The target is a LuxR family transcriptional regulator from Cyclobacteriaceae.

Target sequence: MIRIALADDHKLFAKGLEGLIEEHSGFLVQGVFPNGKELLEYLTEEEVDLVLTDLNMPIIDGFGVLKHCKKHFPAIKVIVLSMYDEEKIFKEVMQLGADAFILKDADPDELIFTITEVYEGRYVKNFQRVIQQANQGPFFDAFRDKYRLSRRETQILKMIADGMLNRDIADELNLSIQTVETHRKNINQKLQVNSLMDLINKVNEMNI

Starting minibinder: SPLARQVESAIRKLERRIARLRREIRRLLYLSKADEKEGSPAALRRARRYRARIRELRRKLKEANWFHFALMIMHAMFFG

Computed backbone of the complex, before any changes:
Amino acid sequence: MIRIALADDHKLFAKGLEGLIEEHSGFLVQGVFPNGKELLEYLTEEEVDLVLTDLNMPIIDGFGVLKHCKKHFPAIKVIVLSMYDEEKIFKEVMQLGADAFILKDADPDELIFTITEVYEGRYVKNFQRVIQQANQGPFFDAFRDKYRLSRRETQILKMIADGMLNRDIADELNLSIQTVETHRKNINQKLQVNSLMDLINKVNEMNI
Amino acid sequence: SPLARQVESAIRKLERRIARLRREIRRLLYLSKADEKEGSPAALRRARRYRARIRELRRKLKEANWFHFALMIMHAMFFG
Repeated sequence: MIRIALADDHKLFAKGLEGLIEEHSGFLVQGVFPNGKELLEYLTEEEVDLVLTDLNMPIIDGFGVLKHCKKHFPAIKVIVLSMYDEEKIFKEVMQLGADAFILKDADPDELIFTITEVYEGRYVKNFQRVIQQANQGPFFDAFRDKYRLSRRETQILKMIADGMLNRDIADELNLSIQTVETHRKNINQKLQVNSLMDLINKVNEMNI
Repeated sequence: SPLARQVESAIRKLERRIARLRREIRRLLYLSKADEKEGSPAALRRARRYRARIRELRRKLKEANWFHFALMIMHAMFFG
């Protein structure tokens, strides 16, 4: 059970976010606070595992919450919520020790995924990942199912998506480079050029 | 190759569409937040309409993200 405290000065947004988080078993929202002062006072009396904080709040803002938690509650994970995808803000909060940075306009599933990864120590702090992190797991599952990829083929595809070269894939899997090339050829045959043309055509049919 | 250029063009088109959808969602979130803070019955009705539009835009964003993911993977497989 991950014990969460949320600080945001907008009650209906915070309540909606609370409801979203609590739909997932293993999460508990212990409190929702309208500013950093009330959050920090709560933390002196109650144990939480993770804080979600907005940056713009009255009295004590999210930067103040972040600094205080890292100084006085170093075991607490701090995730920063932002309306804006500015790399300068990302770098500033990461320099202060934030465990993650999430856009408020992100898909709700991105938030849930990030909470889990941060708590379990698997979160990679990368601004490009903040922009595009959500939904990749389900996309791989849908992609595997759509094209009927084998387990090994899906494994290799994930490594290719991570930017690994054939040599690196071969070393990781203890395979010859030729075996990796054979798997790539088989994946390409399953993906088919017609599927690529169908995707391009559907993109061209989208209204801008 | 001509096909690789078509894939790259489709990817750029999706990136522009994704950026536009994200900006509109942020705009509507701001407007909905302001109306919900005001709290009058008219403001709350307006906020509900913004939330309905946001849900629609999030569906379109998820679709665009899927095609972007798929084209990036296929570009890496066929042309990387």

Every structure here is a computed model of binder and target together, so the binding outcomes are predictions, not measurements.

Per the model, the binder swap W66K probably lowers affinity for the target. In the parent, meaning the best design so far, W66 sits on helix 2 and rests against the target's F139, A142 and F143. Lysine finds no lasting partner, and the binder shifts into a pose where its R22 pairs with target E18 but also comes close to the like-charged K15. A flexible, charged side chain is plausibly a poor substitute for a broad ring on this nonpolar patch. The parent stays as it is.

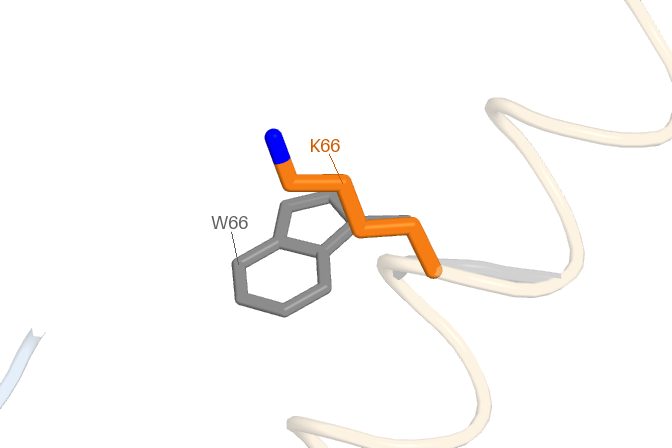
W66K with the old binder laid onto the new pose, the old side chain gray and the new one orange; target residues are blue in close-ups, but none is near enough to draw here. In every panel, a dashed line is a polar contact in that particular model; the description keeps to bonds found in a majority of the models.

F67L, at the next position on helix 2, has a neutral predicted influence on binding. The phenylalanine lies against target L199, K202, V203 and M206, and leucine keeps all of these except L199. A smaller hydrophobic side chain seems to do much the same job, so the ring looks dispensable. With nothing gained, the swap is not kept.

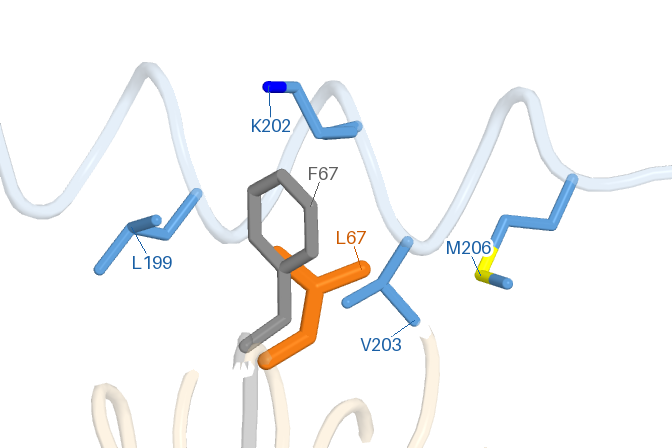
F67L beside target L199, K202, V203 and M206.

With R58K in place, modelled binding is about the same as for the parent. The arginine, on helix 2, touches target P108. In the mutant the pose moves, and the lysine meets target M1, forms a salt bridge with E22 and hydrogen-bonds to the backbone of H24 and F27. Since this is a different part of the target, the tie says little about what suits the surface near P108. The parent keeps R58.

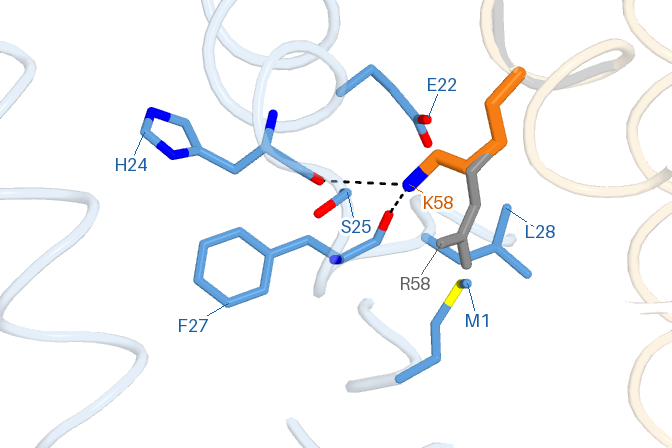
R58K with the old binder laid onto the new pose, showing target M1, E22, H24, S25, F27 and L28.

The W66E mutant is judged worse than the parent in predicted binding. Glutamate gives up the tryptophan's contacts with target F139, A142 and F143 and makes no stable ones of its own. Both charges fare badly in this parent, which suggests that the lost packing matters more than the sign of the charge. This mutant is set aside.

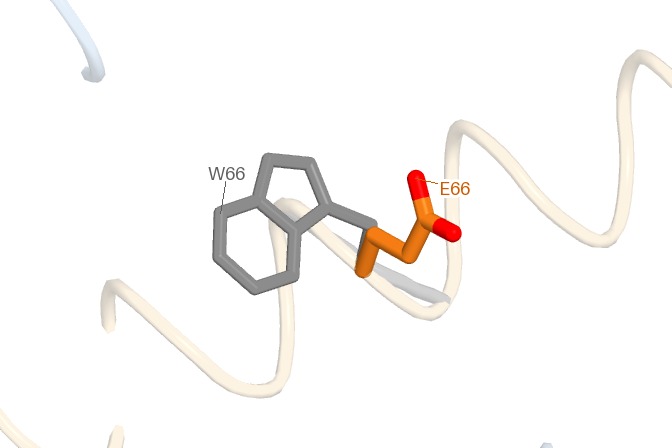
W66E with the old binder laid onto the new pose and no target residue close enough to draw.

According to the model, I73Y probably reduces affinity. The helix 2 isoleucine nestles among target F140, F143, L157 and A161. Tyrosine loses F143, while reaching K158 and hydrogen-bonding to Q136. Its neighbours on the binder adjust too: A70 comes off target L199, and W66 trades target A142 for K146 and L199. The likely reading is that the long ring disturbs the local fit by more than a hydrogen bond repays, and I73 stays.

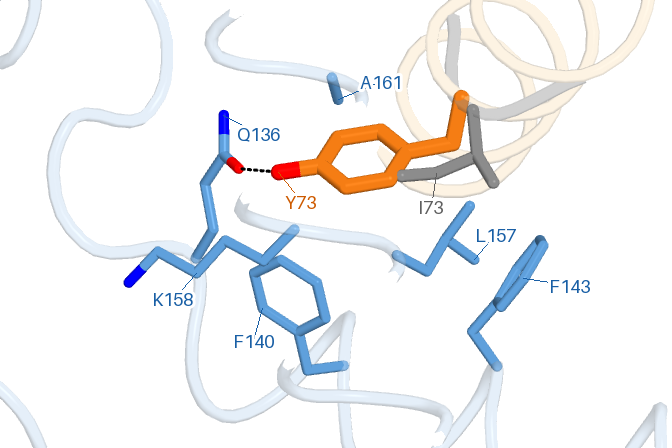
I73Y among target Q136, F140, F143, L157, K158 and A161.

W66F is predicted to disfavor binding. Although still aromatic, the phenylalanine leaves the target's F139, A142 and F143 and lies against K146. The pose also shifts, again putting binder R22 near target E18 and K15. Apparently a smaller ring cannot stand in for tryptophan in this parent, so the swap is dropped.

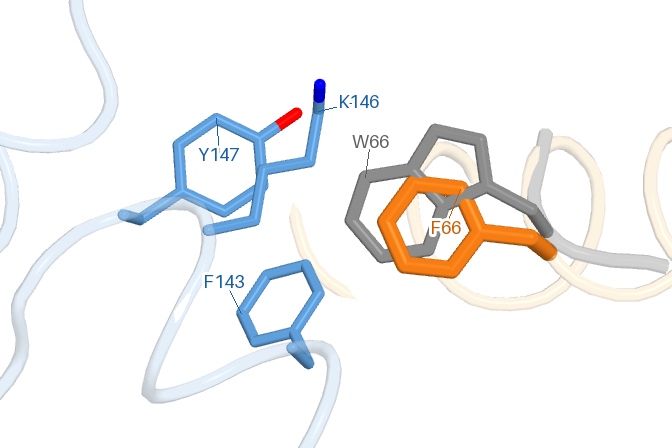
W66F with the old binder laid onto the new pose, showing target F143, K146 and Y147.

With R51M, computed binding is stronger than for the parent. The arginine on helix 2 only grazes target L12 and F13, whereas methionine settles against both. Further contacts appear around it: binder R48 meets target L12, binder L29 meets target M83, and binder S32 hydrogen-bonds to target H10. Methionine is long and flexible but uncharged, which probably suits this greasy patch and lets the surrounding surfaces close up. This mutant becomes the parent.

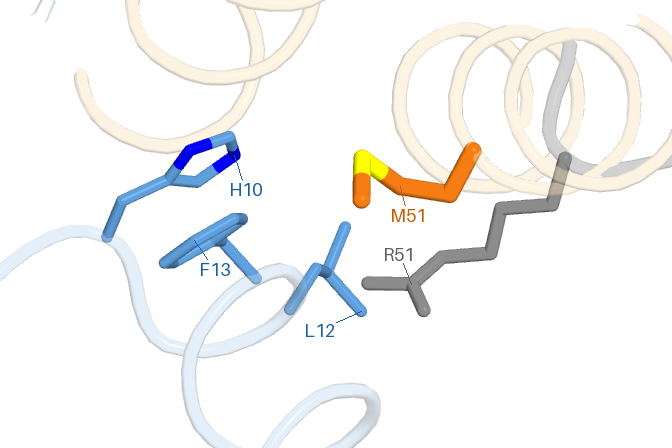
R51M next to target H10, L12 and F13.

Compared with that new parent, the M77T mutant comes out equivalent in predicted binding. M77, near the end of helix 2, reaches target L157, I160, R184, I187 and L191, while the short threonine touches only L191. You might expect a penalty for losing so much packing, and the contacts don't explain why none shows up. The parent retains M77.

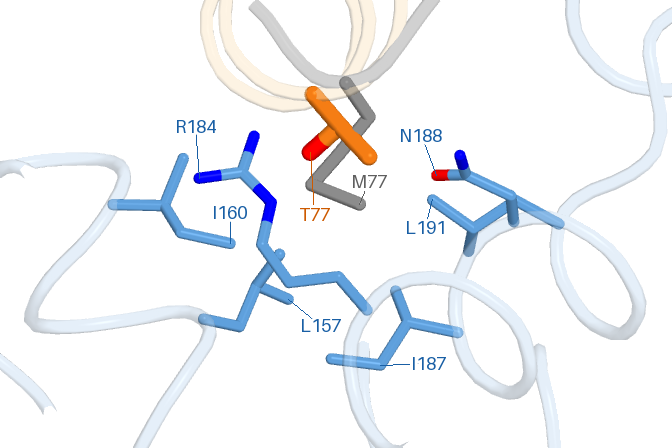
M77T with target L157, I160, R184, I187, N188 and L191.

Per the model, H68R probably boosts affinity for the target. The helix 2 histidine has no consistent target partner, and the arginine merely brushes target Q132. Elsewhere, binder R22 gains a salt bridge to target D85. The benefit may be indirect or electrostatic, but so faint a contact at the swapped position does not settle the cause. H68R is carried forward alongside R51M.

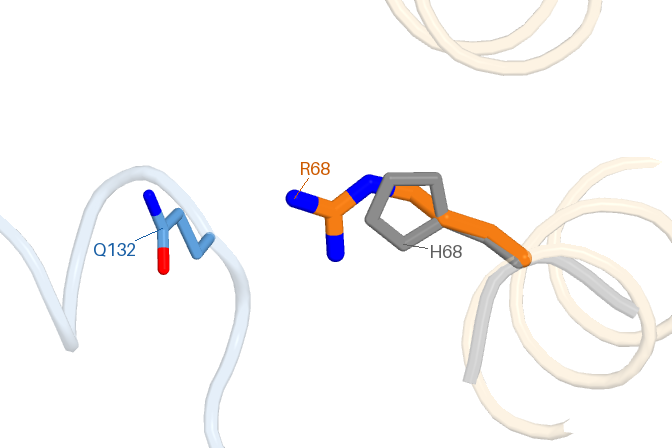
H68R near target Q132.

Making R58Y and W66E together favors binding in the prediction. In the current parent, R58 hydrogen-bonds to the backbone of target K104 and leans on P108, and tyrosine does both as well. At binder position 66, glutamate keeps target F139 but loses A142 and F143. The salt bridge between binder R22 and target D85 also disappears.

Aromatic rings often sit well against proline, so it is tempting to credit the tyrosine, especially as W66E alone was unfavorable. But that result came from a parent without R51M and H68R, and no mutant isolates R58Y. The gain belongs to the pair, with no clear explanation in the contacts, and both swaps join the parent.

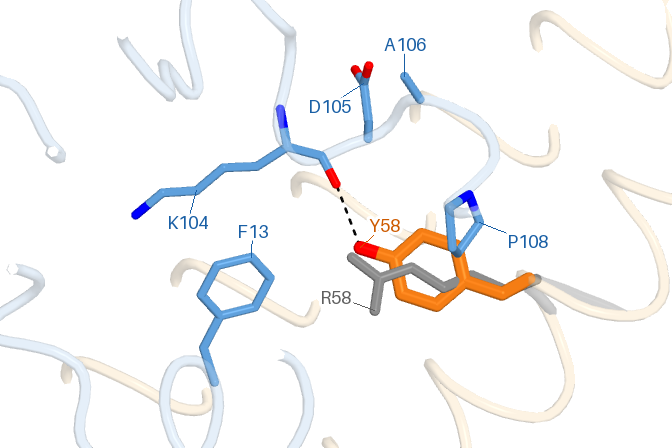
R58Y with target F13, K104, D105, A106 and P108.

With L71M in place, expected binding is about level with the parent's. Leucine at this helix 2 position touches target L199, and methionine extends to L196 and I200 too. Binder R26 and L61 pick up target M83 and A106 respectively, while binder N65 loses its hydrogen bond to target D107. The gains and the loss may roughly cancel, and L71 is retained.

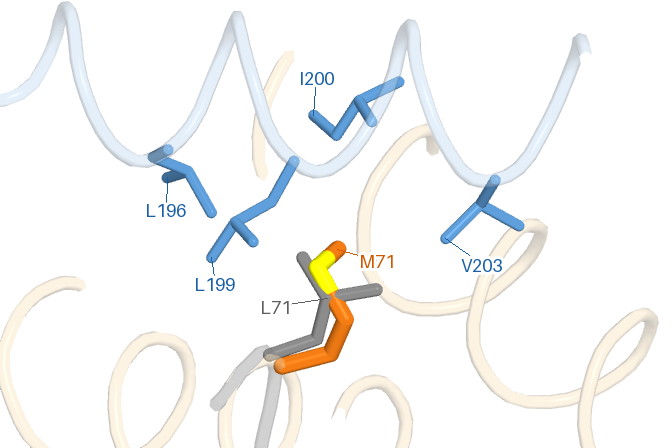
L71M alongside target L196, L199, I200 and V203.

The mutant combining Q6V and F69V is judged equivalent to the parent in modelled binding. On helix 1, Q6 only skims target M197 and I200, and valine makes firmer contact with I200. On helix 2, F69 covers target Q136, F139, F140 and F143, but valine no longer reaches F140 or F143. One swap could be offsetting the other, or both could matter little. Neither is carried forward.

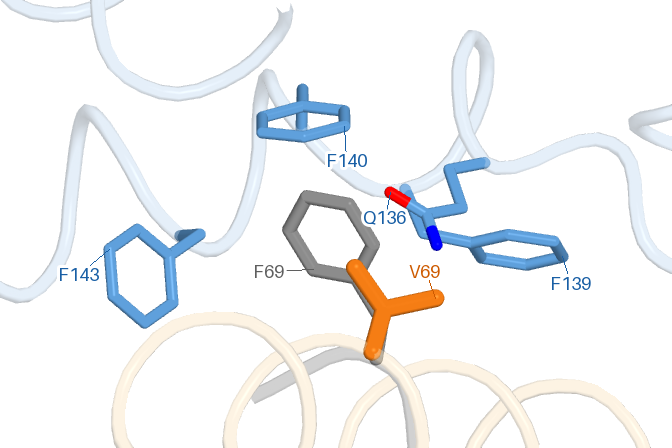
F69V facing target Q136, F139, F140 and F143.

The model suggests that Y30M probably does not alter affinity. The tyrosine on helix 1 is just within reach of target M83, and methionine sits more fully against it. Two methionines are a reasonable nonpolar match, but this small change seems to add too little to register. Y30 stays.

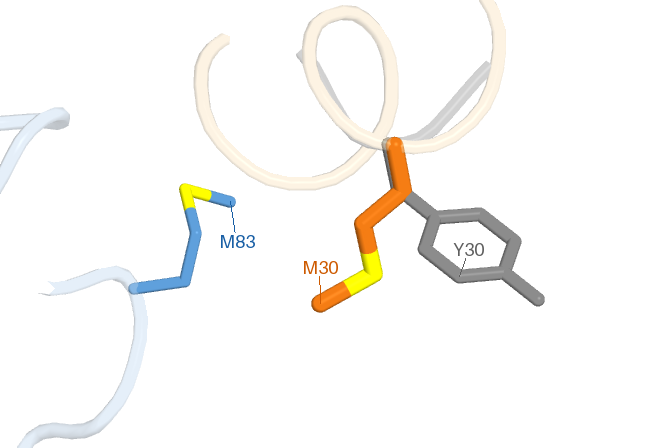
Y30M beside target M83.

M74E, within the binding face of helix 2, has a neutral effect on predicted binding. Methionine contacts target F143, Y147, L191, S195, L196 and L199, of which glutamate keeps only L191 and L196. Binder K62 and F78 also lose their packing against target D109 and V193 respectively. Putting a carboxylate in such nonpolar surroundings would normally be costly, so the contacts leave this tie unexplained. The parent keeps M74.

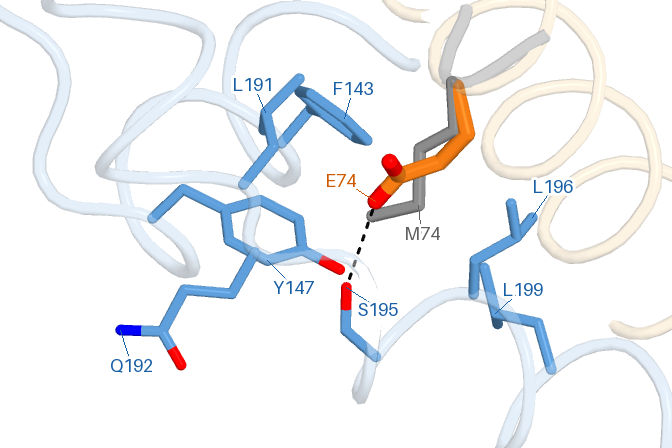
M74E among target F143, Y147, L191, Q192, S195, L196 and L199.

With M77F, computed binding is much the same as for the parent. Phenylalanine holds on to target L157, I160, R184, I187 and L191 and adds N188, which the binder's neighbouring F78 gives up. Taken with M77T, this suggests that the prediction is fairly indifferent to side-chain size here. The swap is not adopted.

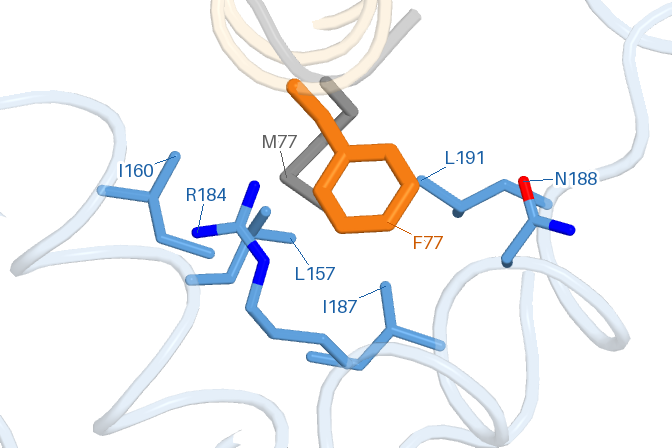
M77F with target L157, I160, R184, I187, N188 and L191.

The best design overall carries R51M, R58Y, W66E and H68R. Its predicted binding is far better than the starting design's, and its interface is modelled with confidence.

Final minibinder: SPLARQVESAIRKLERRIARLRREIRRLLYLSKADEKEGSPAALRRARRYMARIRELYRKLKEANEFRFALMIMHAMFFG

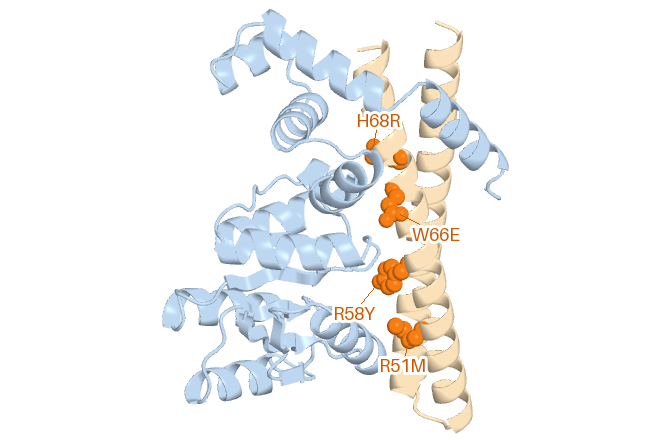
The whole final complex, with the target pale blue, the binder pale orange and the side chains that differ from the start as orange spheres.

For this target, the predictions favor a binder with broad nonpolar packing and polar partners alongside it. The clearest single lesson is methionine in place of arginine at binder position 51, facing target L12 and F13. Arginine is preferred to histidine at 68, for unclear reasons, and tyrosine at 58 is favored in combination with glutamate at 66. In the final model, binder L3, V7, A10 and L14 line the target's nonpolar stretch from L196 to M206. Binder R22 and R26 form salt bridges with target D105, as binder K33 does with target D9 and binder K62 with target D109, though no swap tests any of these positions.

On helix 2, binder F67, F69, A70, L71, I73, M74, M77 and F78 carry much of the packing, against a target surface that includes F139, F143, L157, L191, L196 and L199. Hydrophobic side chains are a sensible default there, but positions 67, 71, 74 and 77 tolerate the swaps tried, and extra contacts alone do not reliably improve predicted binding. The predictions argue against replacing the compact isoleucine at 73 with tyrosine, and against trading W66 for lysine, glutamate or phenylalanine as a lone swap in the starting design.